# Mutating a nanobody against an Aquificota nucleotidyltransferase domain

The starting design was a 114-residue nanobody (VHH) lying across a helix and a strand of its target, a polymerase beta nucleotidyltransferase domain-containing protein from Aquificota.

Target sequence, possibly one domain of the protein: MHNNPKCYLKMKKIKTLSYKDDKIGKLIEKIIDIFKESINIPFRVYIFGSFATGKATYFSDIDIALETKETLNEKDIIKLRKKLNDIPTLRKIDFIYLNKASTNIRETVKEEGVLIYEFGKQIDRI

Starting nanobody: QVQLVESGGGLVQVGGSLRLSCVVSGSISSINIIGWYRQAPGKRREMVADILSSGKAYYAGSVKGRFTISRDNAKKTSYLQMNNVKPEDTGVYYCRLINGGIYWGQGTQVTVSS

This is the structural model for those sequences.
């Protein structure tokens, strides 16, 4: 079935996160809840960096990328960052807004990111 | 290790009701976000409903008011109650879990007939 992992499992949108910490699951849930409450247009959420590549340690930051169908205004982006920073957690959340990110950052998320949430009909899918 | 099994799909008449179930099994300590997606023939997979561990639910506009997502944390099960179904609700319904990882079920077919 998938003895050819390059053919089927190379689809970056289907990667499994490599950690099993229940606290990370609750943190991810809270992050997604904030996005769902704050964003009324289609969007996607990715995890990248060490949690996406399997190299996360106990103290690793969690790297979160958000992509929206249309670019949010600066006021809304600032509010979003504040809500994320207000989450009561000891773990640092590194938040990247992909719509305004550099090409290098967008490429990094394309190469190693794991799609963890998708809202809306008009975003291309798995 | 973690598996999601959908059930309850089948044939339902326009205006009727159907209840889907998704049971999560395997080595898992808790269920965080569980949701339902659907894919109609020739269409892309779309979100239908999500429910958080708190019980807070989110719905696609096309199903809001007609579908209700719920969960039983003790049974590690999510339910999708589909009321007043329409032809456009026809498709394969997939359960998805976010819980330190992303897991998909194999899907259950729902066919709405007139």
């Amino acid at each position: 079935m998938h003895n050819n992992p390059k053919c089927y499992l190379k689809m970056k949108k289907i990667k499994t996160l490599s950690y099993k910490d229940d606290k990370i699951g609750k943190l991810i849930e809270k992050i997604i809840d904030i996005f769902k409450e704050s964003i009324n247009i289609p969007f996607r959420v990715y995890i990248f960096g060490s949690f996406a590549t399997g190299k996360a340690t106990y103290f690793s930051d969690i790297d979160i990328a958000l992509e929206t169908k249309e670019t949010l205004n600066e006021k809304d982006i600032i509010k979003l960052r504040k809500k994320l920073n207000d989450i009561p957690t000891l773990r640092k959340i590194d938040f990247i807004y992909l719509n305004k990110a550099s090409t290098n950052i967008r490429e990094t998320v394309k190469e190693e990111g794991v799609l963890i949430y998708e809202f809306g009909k008009q975003i291309d899918r798995i | 290790q973690v598996q999601l099994v959908e059930s309850g799909g089948g044939l339902v008449q326009v205006g009727g009701s159907l209840r889907l179930s998704c049971v999560v099994s395997g080595s898992i300590s808790s269920i965080n976000i569980i949701g339902w997606y659907r894919q109609a023939p020739g269409k892309r997979r779309e979100m239908v409903a999500d429910i958080l561990s708190s019980g807070k639910a989110y719905y696609a506009g096309s199903v809001k008011g007609r579908f209700t997502i719920s969960r039983d944390n003790a049974k590690k099960t999510s339910y999708l109650q589909m009321n007043n179904v329409k032809p456009e609700d026809t498709g394969v319904y997939y359960c998805r879990l976010i819980n330190g990882g992303i897991y998909w079920g194999q899907g259950t077919q729902v066919t709405v007939s007139s």

Residues are numbered sequentially along each chain, without an antibody numbering scheme. Every structure and binding effect described here was computed, not measured.

CDR1 and CDR2 followed the helix, where binder S53 hydrogen-bonded to target E29, L52 lay against target E29 and D33, and K56 formed salt bridges with target D33 and E37. On the strand, binder D50 and R96 met target Y117, and I102 met target I116. Each round mutated the incumbent, the best design up to that point.

## Round 1: G100A

G100A, in CDR3, was predicted to be beneficial. Glycine had only grazed target L17, Y19 and G25, whereas alanine rested against target K20 and I24 in a shifted pose. The methyl group may have added packing or restrained the loop. This variant became the incumbent.

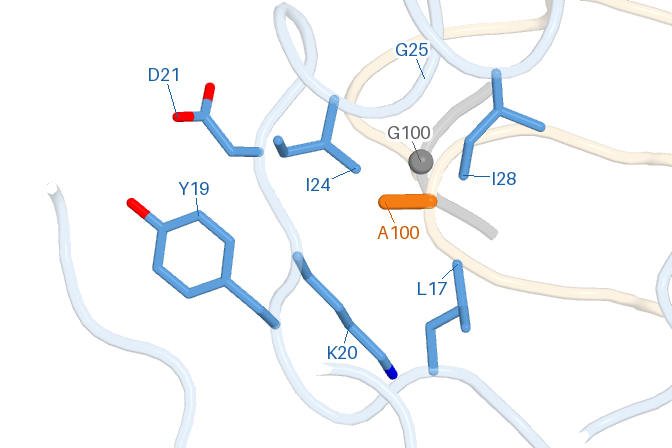
G100A near target L17, Y19, K20 and I24, with the old residue gray, the new one orange and target residues blue. Throughout, dashed lines are the polar contacts of just the one model drawn; the text follows the consensus of the predictions, so the two can differ.

## Round 2: A100N

A100N was predicted to be neutral. Asparagine traded alanine's contact with target I24 for packing on Y19, kept K20, and hydrogen-bonded to the backbone of both. These bonds may merely have repaid the cost of taking an amide out of water. The incumbent kept alanine.

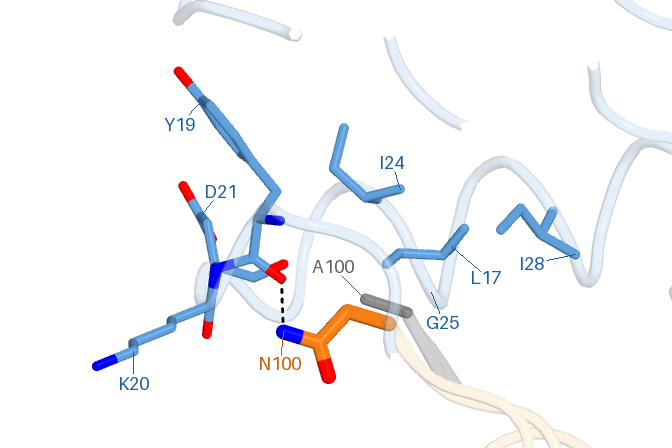
A100N beside target Y19, K20 and I24.

## Round 3: I31F+I98F+G101S+I102V

Predicted affinity was higher with I31F+I98F+G101S+I102V. In CDR1, I31 had lacked a steady partner, but F31 lay against target G25, I28, E29, I32 and I116. In CDR3, F98 replaced glancing contacts with packing along target I116, Y117 and E118. S101 reached target T16 and the K15 backbone, where glycine had held nothing, and V102 added target L115 to the existing I116 contact.

The rings plausibly covered the hydrophobic surface between helix and strand more fully, although the pose shifted and no mutation was isolated. All four were carried forward.

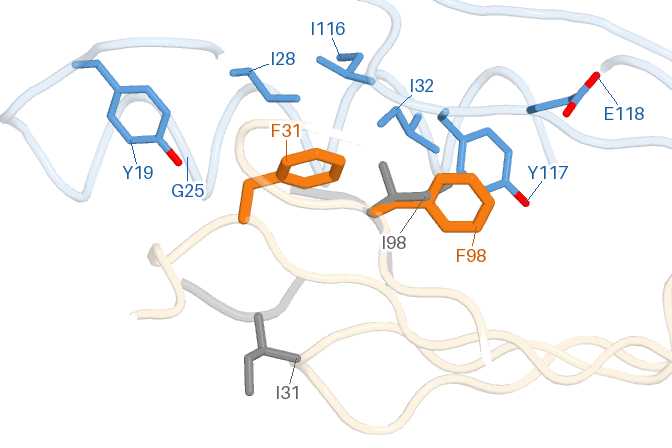
I31F and I98F near target I28, I32, I116 and Y117, with the old binder superposed on the new pose.

## Round 4: S29D+F31I+L52I+F98I

The S29D+F31I+L52I+F98I variant was predicted to bind far worse. In a different pose, D29 lost serine's hydrogen bond to target Y19, I31 had no lasting contact, and I98 only brushed the surface. I52 still met target E29 and D33. Removing both rings was a likely cause, though not a separable one, and the incumbent stood.

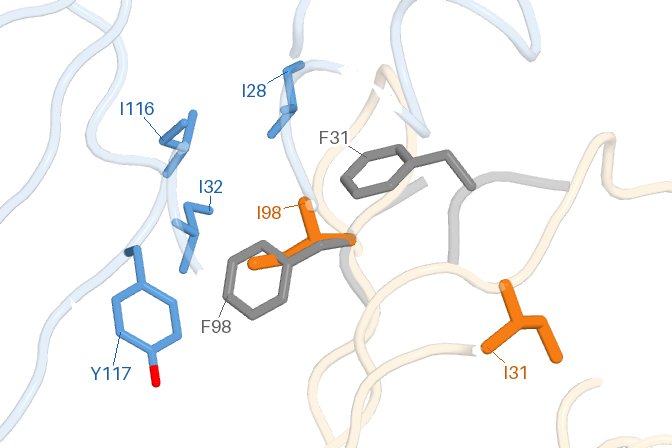
F31I and F98I near target I28, I32, I116 and Y117, with the old binder superposed on the new pose.

## Round 5: N99S+A100N

N99S+A100N gave a design predicted to bind better. Binder position 99 skimmed target I116 before and after. N100 kept the backbone hydrogen bond and packing that alanine now made with target L17, and added packing and a hydrogen bond with target Y19.

Since A100N had been neutral earlier, the pose from round 3 may have placed the amide more usefully, or S99 may have helped indirectly. Both mutations entered the incumbent.

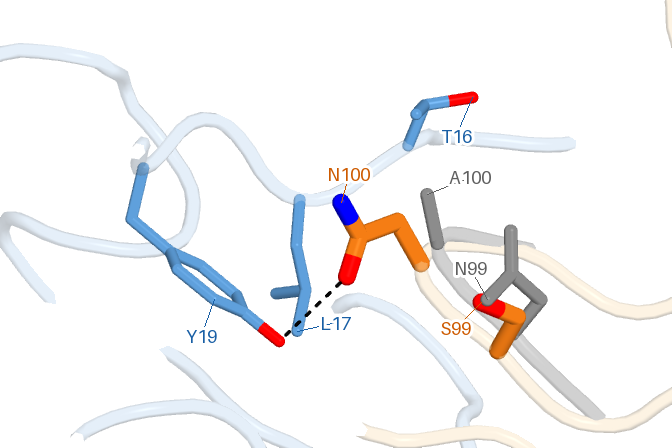
N99S and A100N beside target T16, L17 and Y19.

## Round 6: N32R+I33R+D50W+F98I

N32R+I33R+D50W+F98I was predicted to be strongly deleterious and was dropped. The variant could not be placed reliably, leaving only the old contacts as evidence. I33 had sat against target E29, I32 and Y117, while D50 paired with target K36 and hydrogen-bonded to Y117. Burying a charge and removing a salt bridge could both have hurt, as could losing F98.

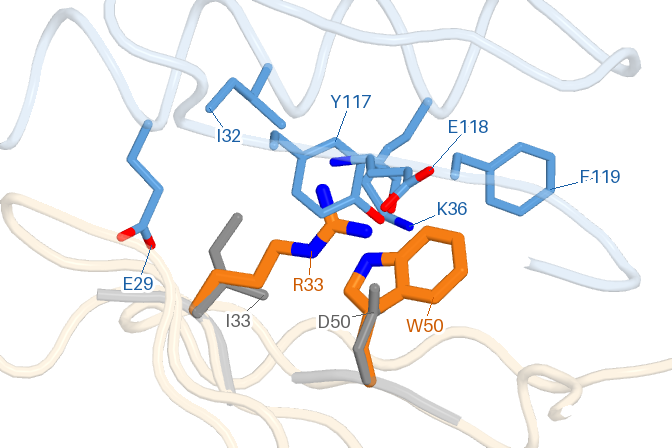
I33R and D50W near target I32, K36 and Y117, with the variant overlaid on the incumbent's pose.

## Round 7: N100G

With N100G alone, predicted affinity was much lower. Glycine lost the hydrogen bonds to target L17 and Y19 and scarcely reached either residue. In CDR1, the bonds from S30 to target D22 and from N32 to target E29 also disappeared. As in round 1, glycine fared worse than a residue with a side chain, perhaps because it loosened the loop. N100 stayed.

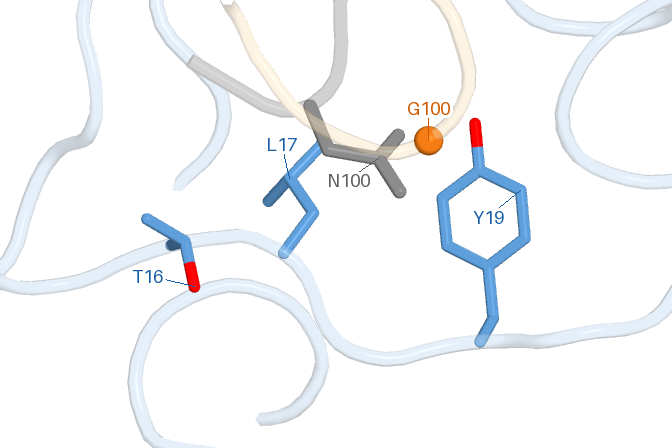
N100G beside target T16, L17 and Y19.

## Round 8: L52F+F98I

The L52F+F98I design was predicted to bind much worse and was set aside. As the pose shifted, F52 in CDR2 gained target I32 but lost K36, and I98 retained only target Y117 from phenylalanine's stretch of strand. Thinner strand packing or extra bulk against the helix could explain the result.

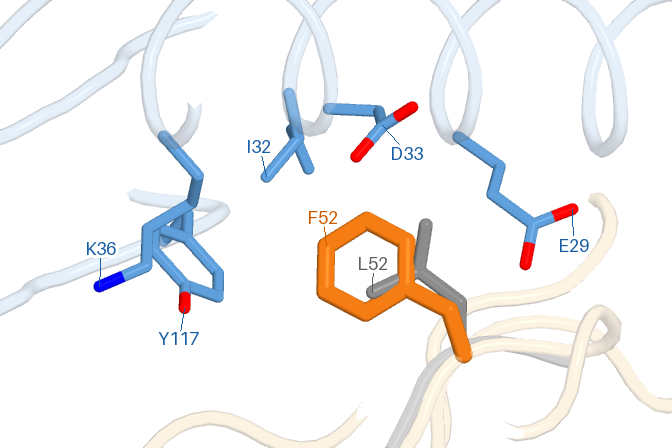
L52F near target E29, I32, D33 and K36.

## Round 9: I33F+S101Y

I33F+S101Y lowered predicted affinity sharply. F33 kept isoleucine's partners and added a backbone hydrogen bond to target E29. Y101 lay against target I14 and T16 but lost serine's bond to the K15 backbone. The pose moved, breaking CDR1 bonds to target Y19 and D22, which suggested that the added bulk displaced the binder. Neither mutation was kept.

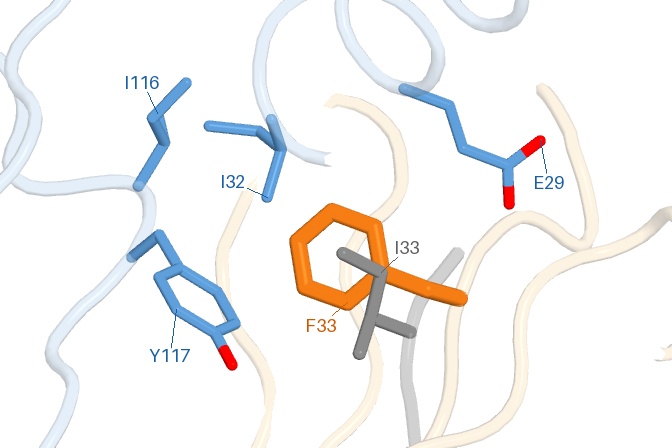
I33F near target E29, I32, I116 and Y117.

## Round 10: L52K

L52K was predicted to be highly deleterious. Leucine had rested on target E29, D33 and K36, and the lysine variant had no dependable pose. Despite the nearby acids, this site probably rewarded packing against the carbon portions of those side chains, and target K36 may have repelled the new charge. Leucine remained.

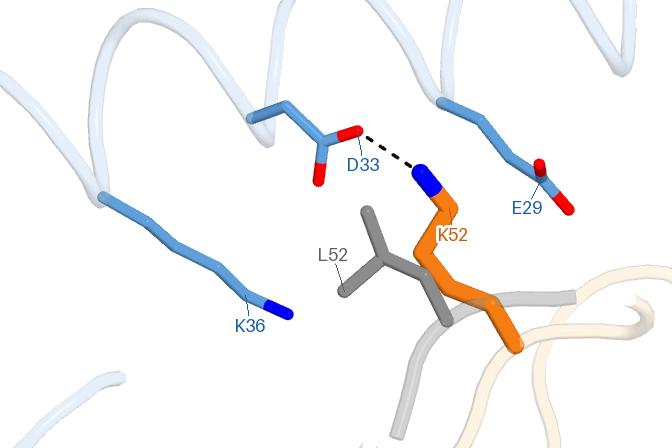
L52K among target E29, D33 and K36.

## Round 11: S30L+Y58E

Predicted affinity was far lower for S30L+Y58E, which was discarded. Its placement was uncertain. S30 had hydrogen-bonded to the target D22 backbone, while Y58 had bonded to target D33 and leaned on K36. Leucine offers no hydroxyl, and glutamate may have been repelled by target D33 and E37.

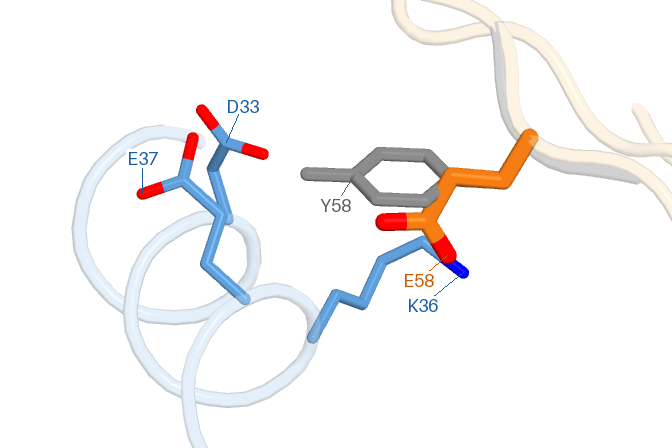
Y58E near target D33, K36 and E37, with the variant overlaid on the incumbent's pose.

## Round 12: S30M+N32F+K56D+S99D

S30M+N32F+K56D+S99D was predicted to bind far worse, leaving the incumbent unchanged. No trustworthy pose emerged. K56D reversed the charge that had paired with target D33 and E37, a plausible penalty on this acidic helix. The larger CDR1 residues may also have crowded target D22 and E29.

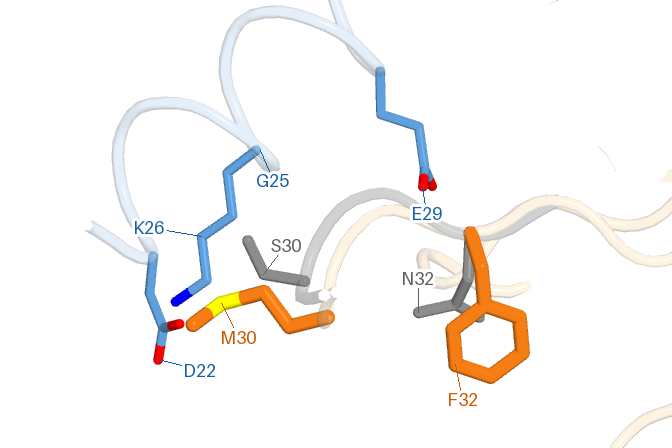
S30M and N32F near target D22, G25, K26 and E29, with the variant overlaid on the incumbent's pose.

## Round 13: F31Y+F98V

F31Y+F98V was predicted to be strongly deleterious. Y31 left target I28, I32 and I116 and lay against D22, G25 and K26, perhaps because its hydroxyl resisted burial. The smaller V98 lost target E118. New hydrogen bonds formed elsewhere while others broke, and both phenylalanines were retained.

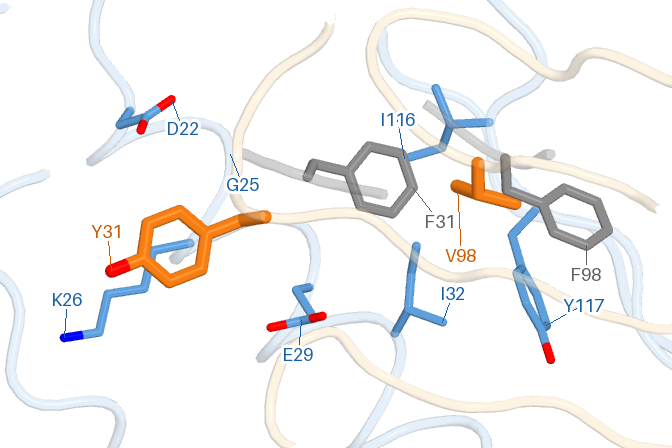
F31Y and F98V near target D22, K26, I32, I116 and Y117.

## Round 14: K56Q+F98H+S99G+N100K

For K56Q+F98H+S99G+N100K, predicted affinity was much lower, and the incumbent held. The new contacts could not be assigned. The mutations removed the charge facing target D33 and E37, made the ring on the strand more polar, and replaced the amide beside target Y19. Any of these might have contributed.

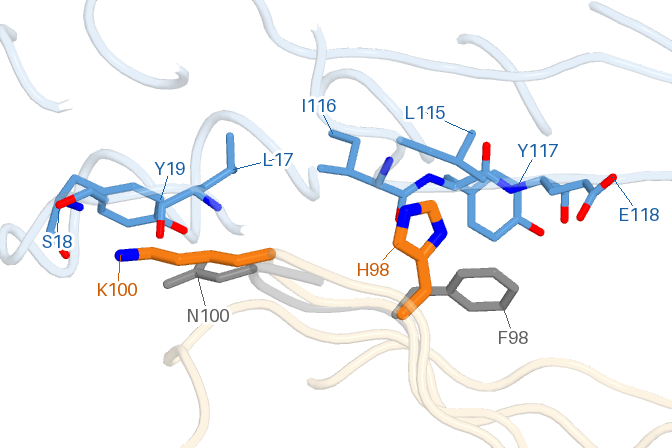
N100K and F98H near target L17, Y19, I116 and Y117, with the variant overlaid on the incumbent's pose.

## Round 15: S29L+S53G+Y58G+S99D

The S29L+S53G+Y58G+S99D variant was predicted to bind much worse and was not kept. It found no convincing placement. Binder S29, S53 and Y58 had hydrogen-bonded to target Y19, E29 and D33, respectively, so losing their hydroxyls probably removed several anchors together.

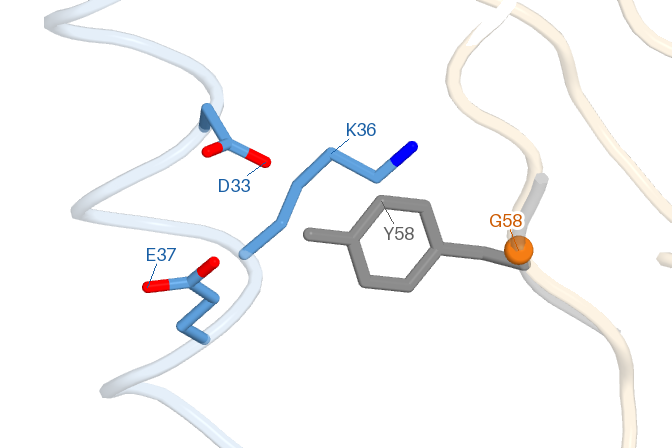
Y58G beside target D33, K36 and E37.

## Round 16: F31W+L52I+F98P+S99K

F31W+L52I+F98P+S99K was predicted to be severely deleterious and was rejected. Without a reliable pose, explanations remained tentative. Tryptophan may have been too large for the F31 site by target I28 and I32, while proline removed the aromatic contact with the strand and could have distorted CDR3.

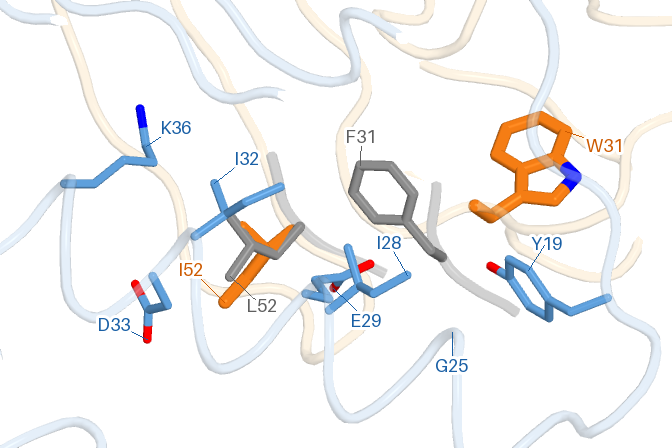
F31W and L52I near target I28, E29, I32 and D33, with the variant overlaid on the incumbent's pose.

## Round 17: F31Y+F98R

F31Y+F98R had far lower predicted affinity and did not replace the incumbent. Its binding geometry was unresolved. Both phenylalanines had touched target I116, and a hydroxyl and a charge probably suited that nonpolar patch poorly.

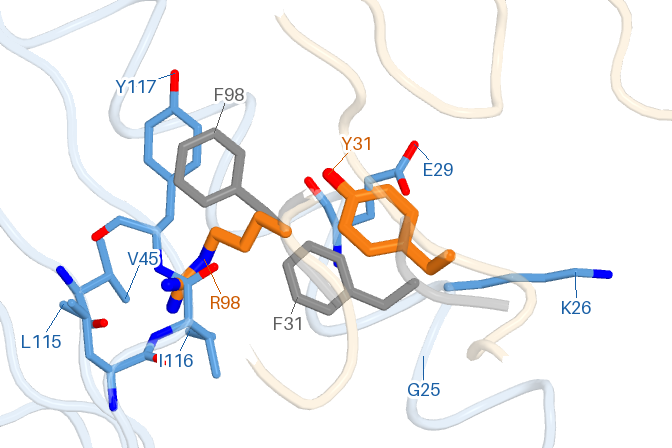
F31Y and F98R near target G25, E29, I116 and Y117, with the variant overlaid on the incumbent's pose.

## The resulting design

The best design was the incumbent from round 5, carrying I31F+I98F+N99S+G100N+G101S+I102V. It was predicted to bind far better than the start, with a confidently modelled interface.

Final nanobody: QVQLVESGGGLVQVGGSLRLSCVVSGSISSFNIIGWYRQAPGKRREMVADILSSGKAYYAGSVKGRFTISRDNAKKTSYLQMNNVKPEDTGVYYCRLFSNSVYWGQGTQVTVSS

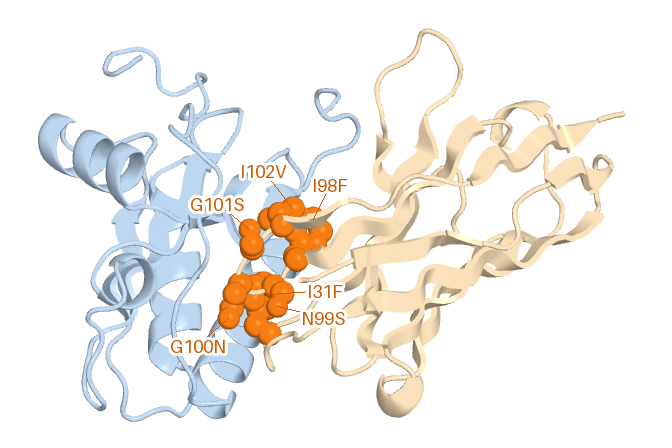
The final complex, with the target pale blue, the binder pale orange and side chains that differ from the start as orange spheres.

## What this target wants

The predictions favored a hydrophobic center, with binder F31 spanning target I28, I32 and I116, F98 along the strand, and I33 and V102 alongside. Neither phenylalanine was changed alone, but every variant that replaced one fared much worse.

Around that center, they favored N100 bonding to target L17 and Y19, leucine at binder position 52, and a positive K56 facing target D33 and E37. Binder S29, S30, D50, S53, Y58 and S101 supplied further hydrogen bonds.

The clearest things to avoid, each tested singly, were glycine at binder position 100 and lysine at 52. Combined mutations also argued against smaller or more polar residues at 31 and 98, acids at 56 and 58, and bulky replacements for the hydrogen-bonding serines.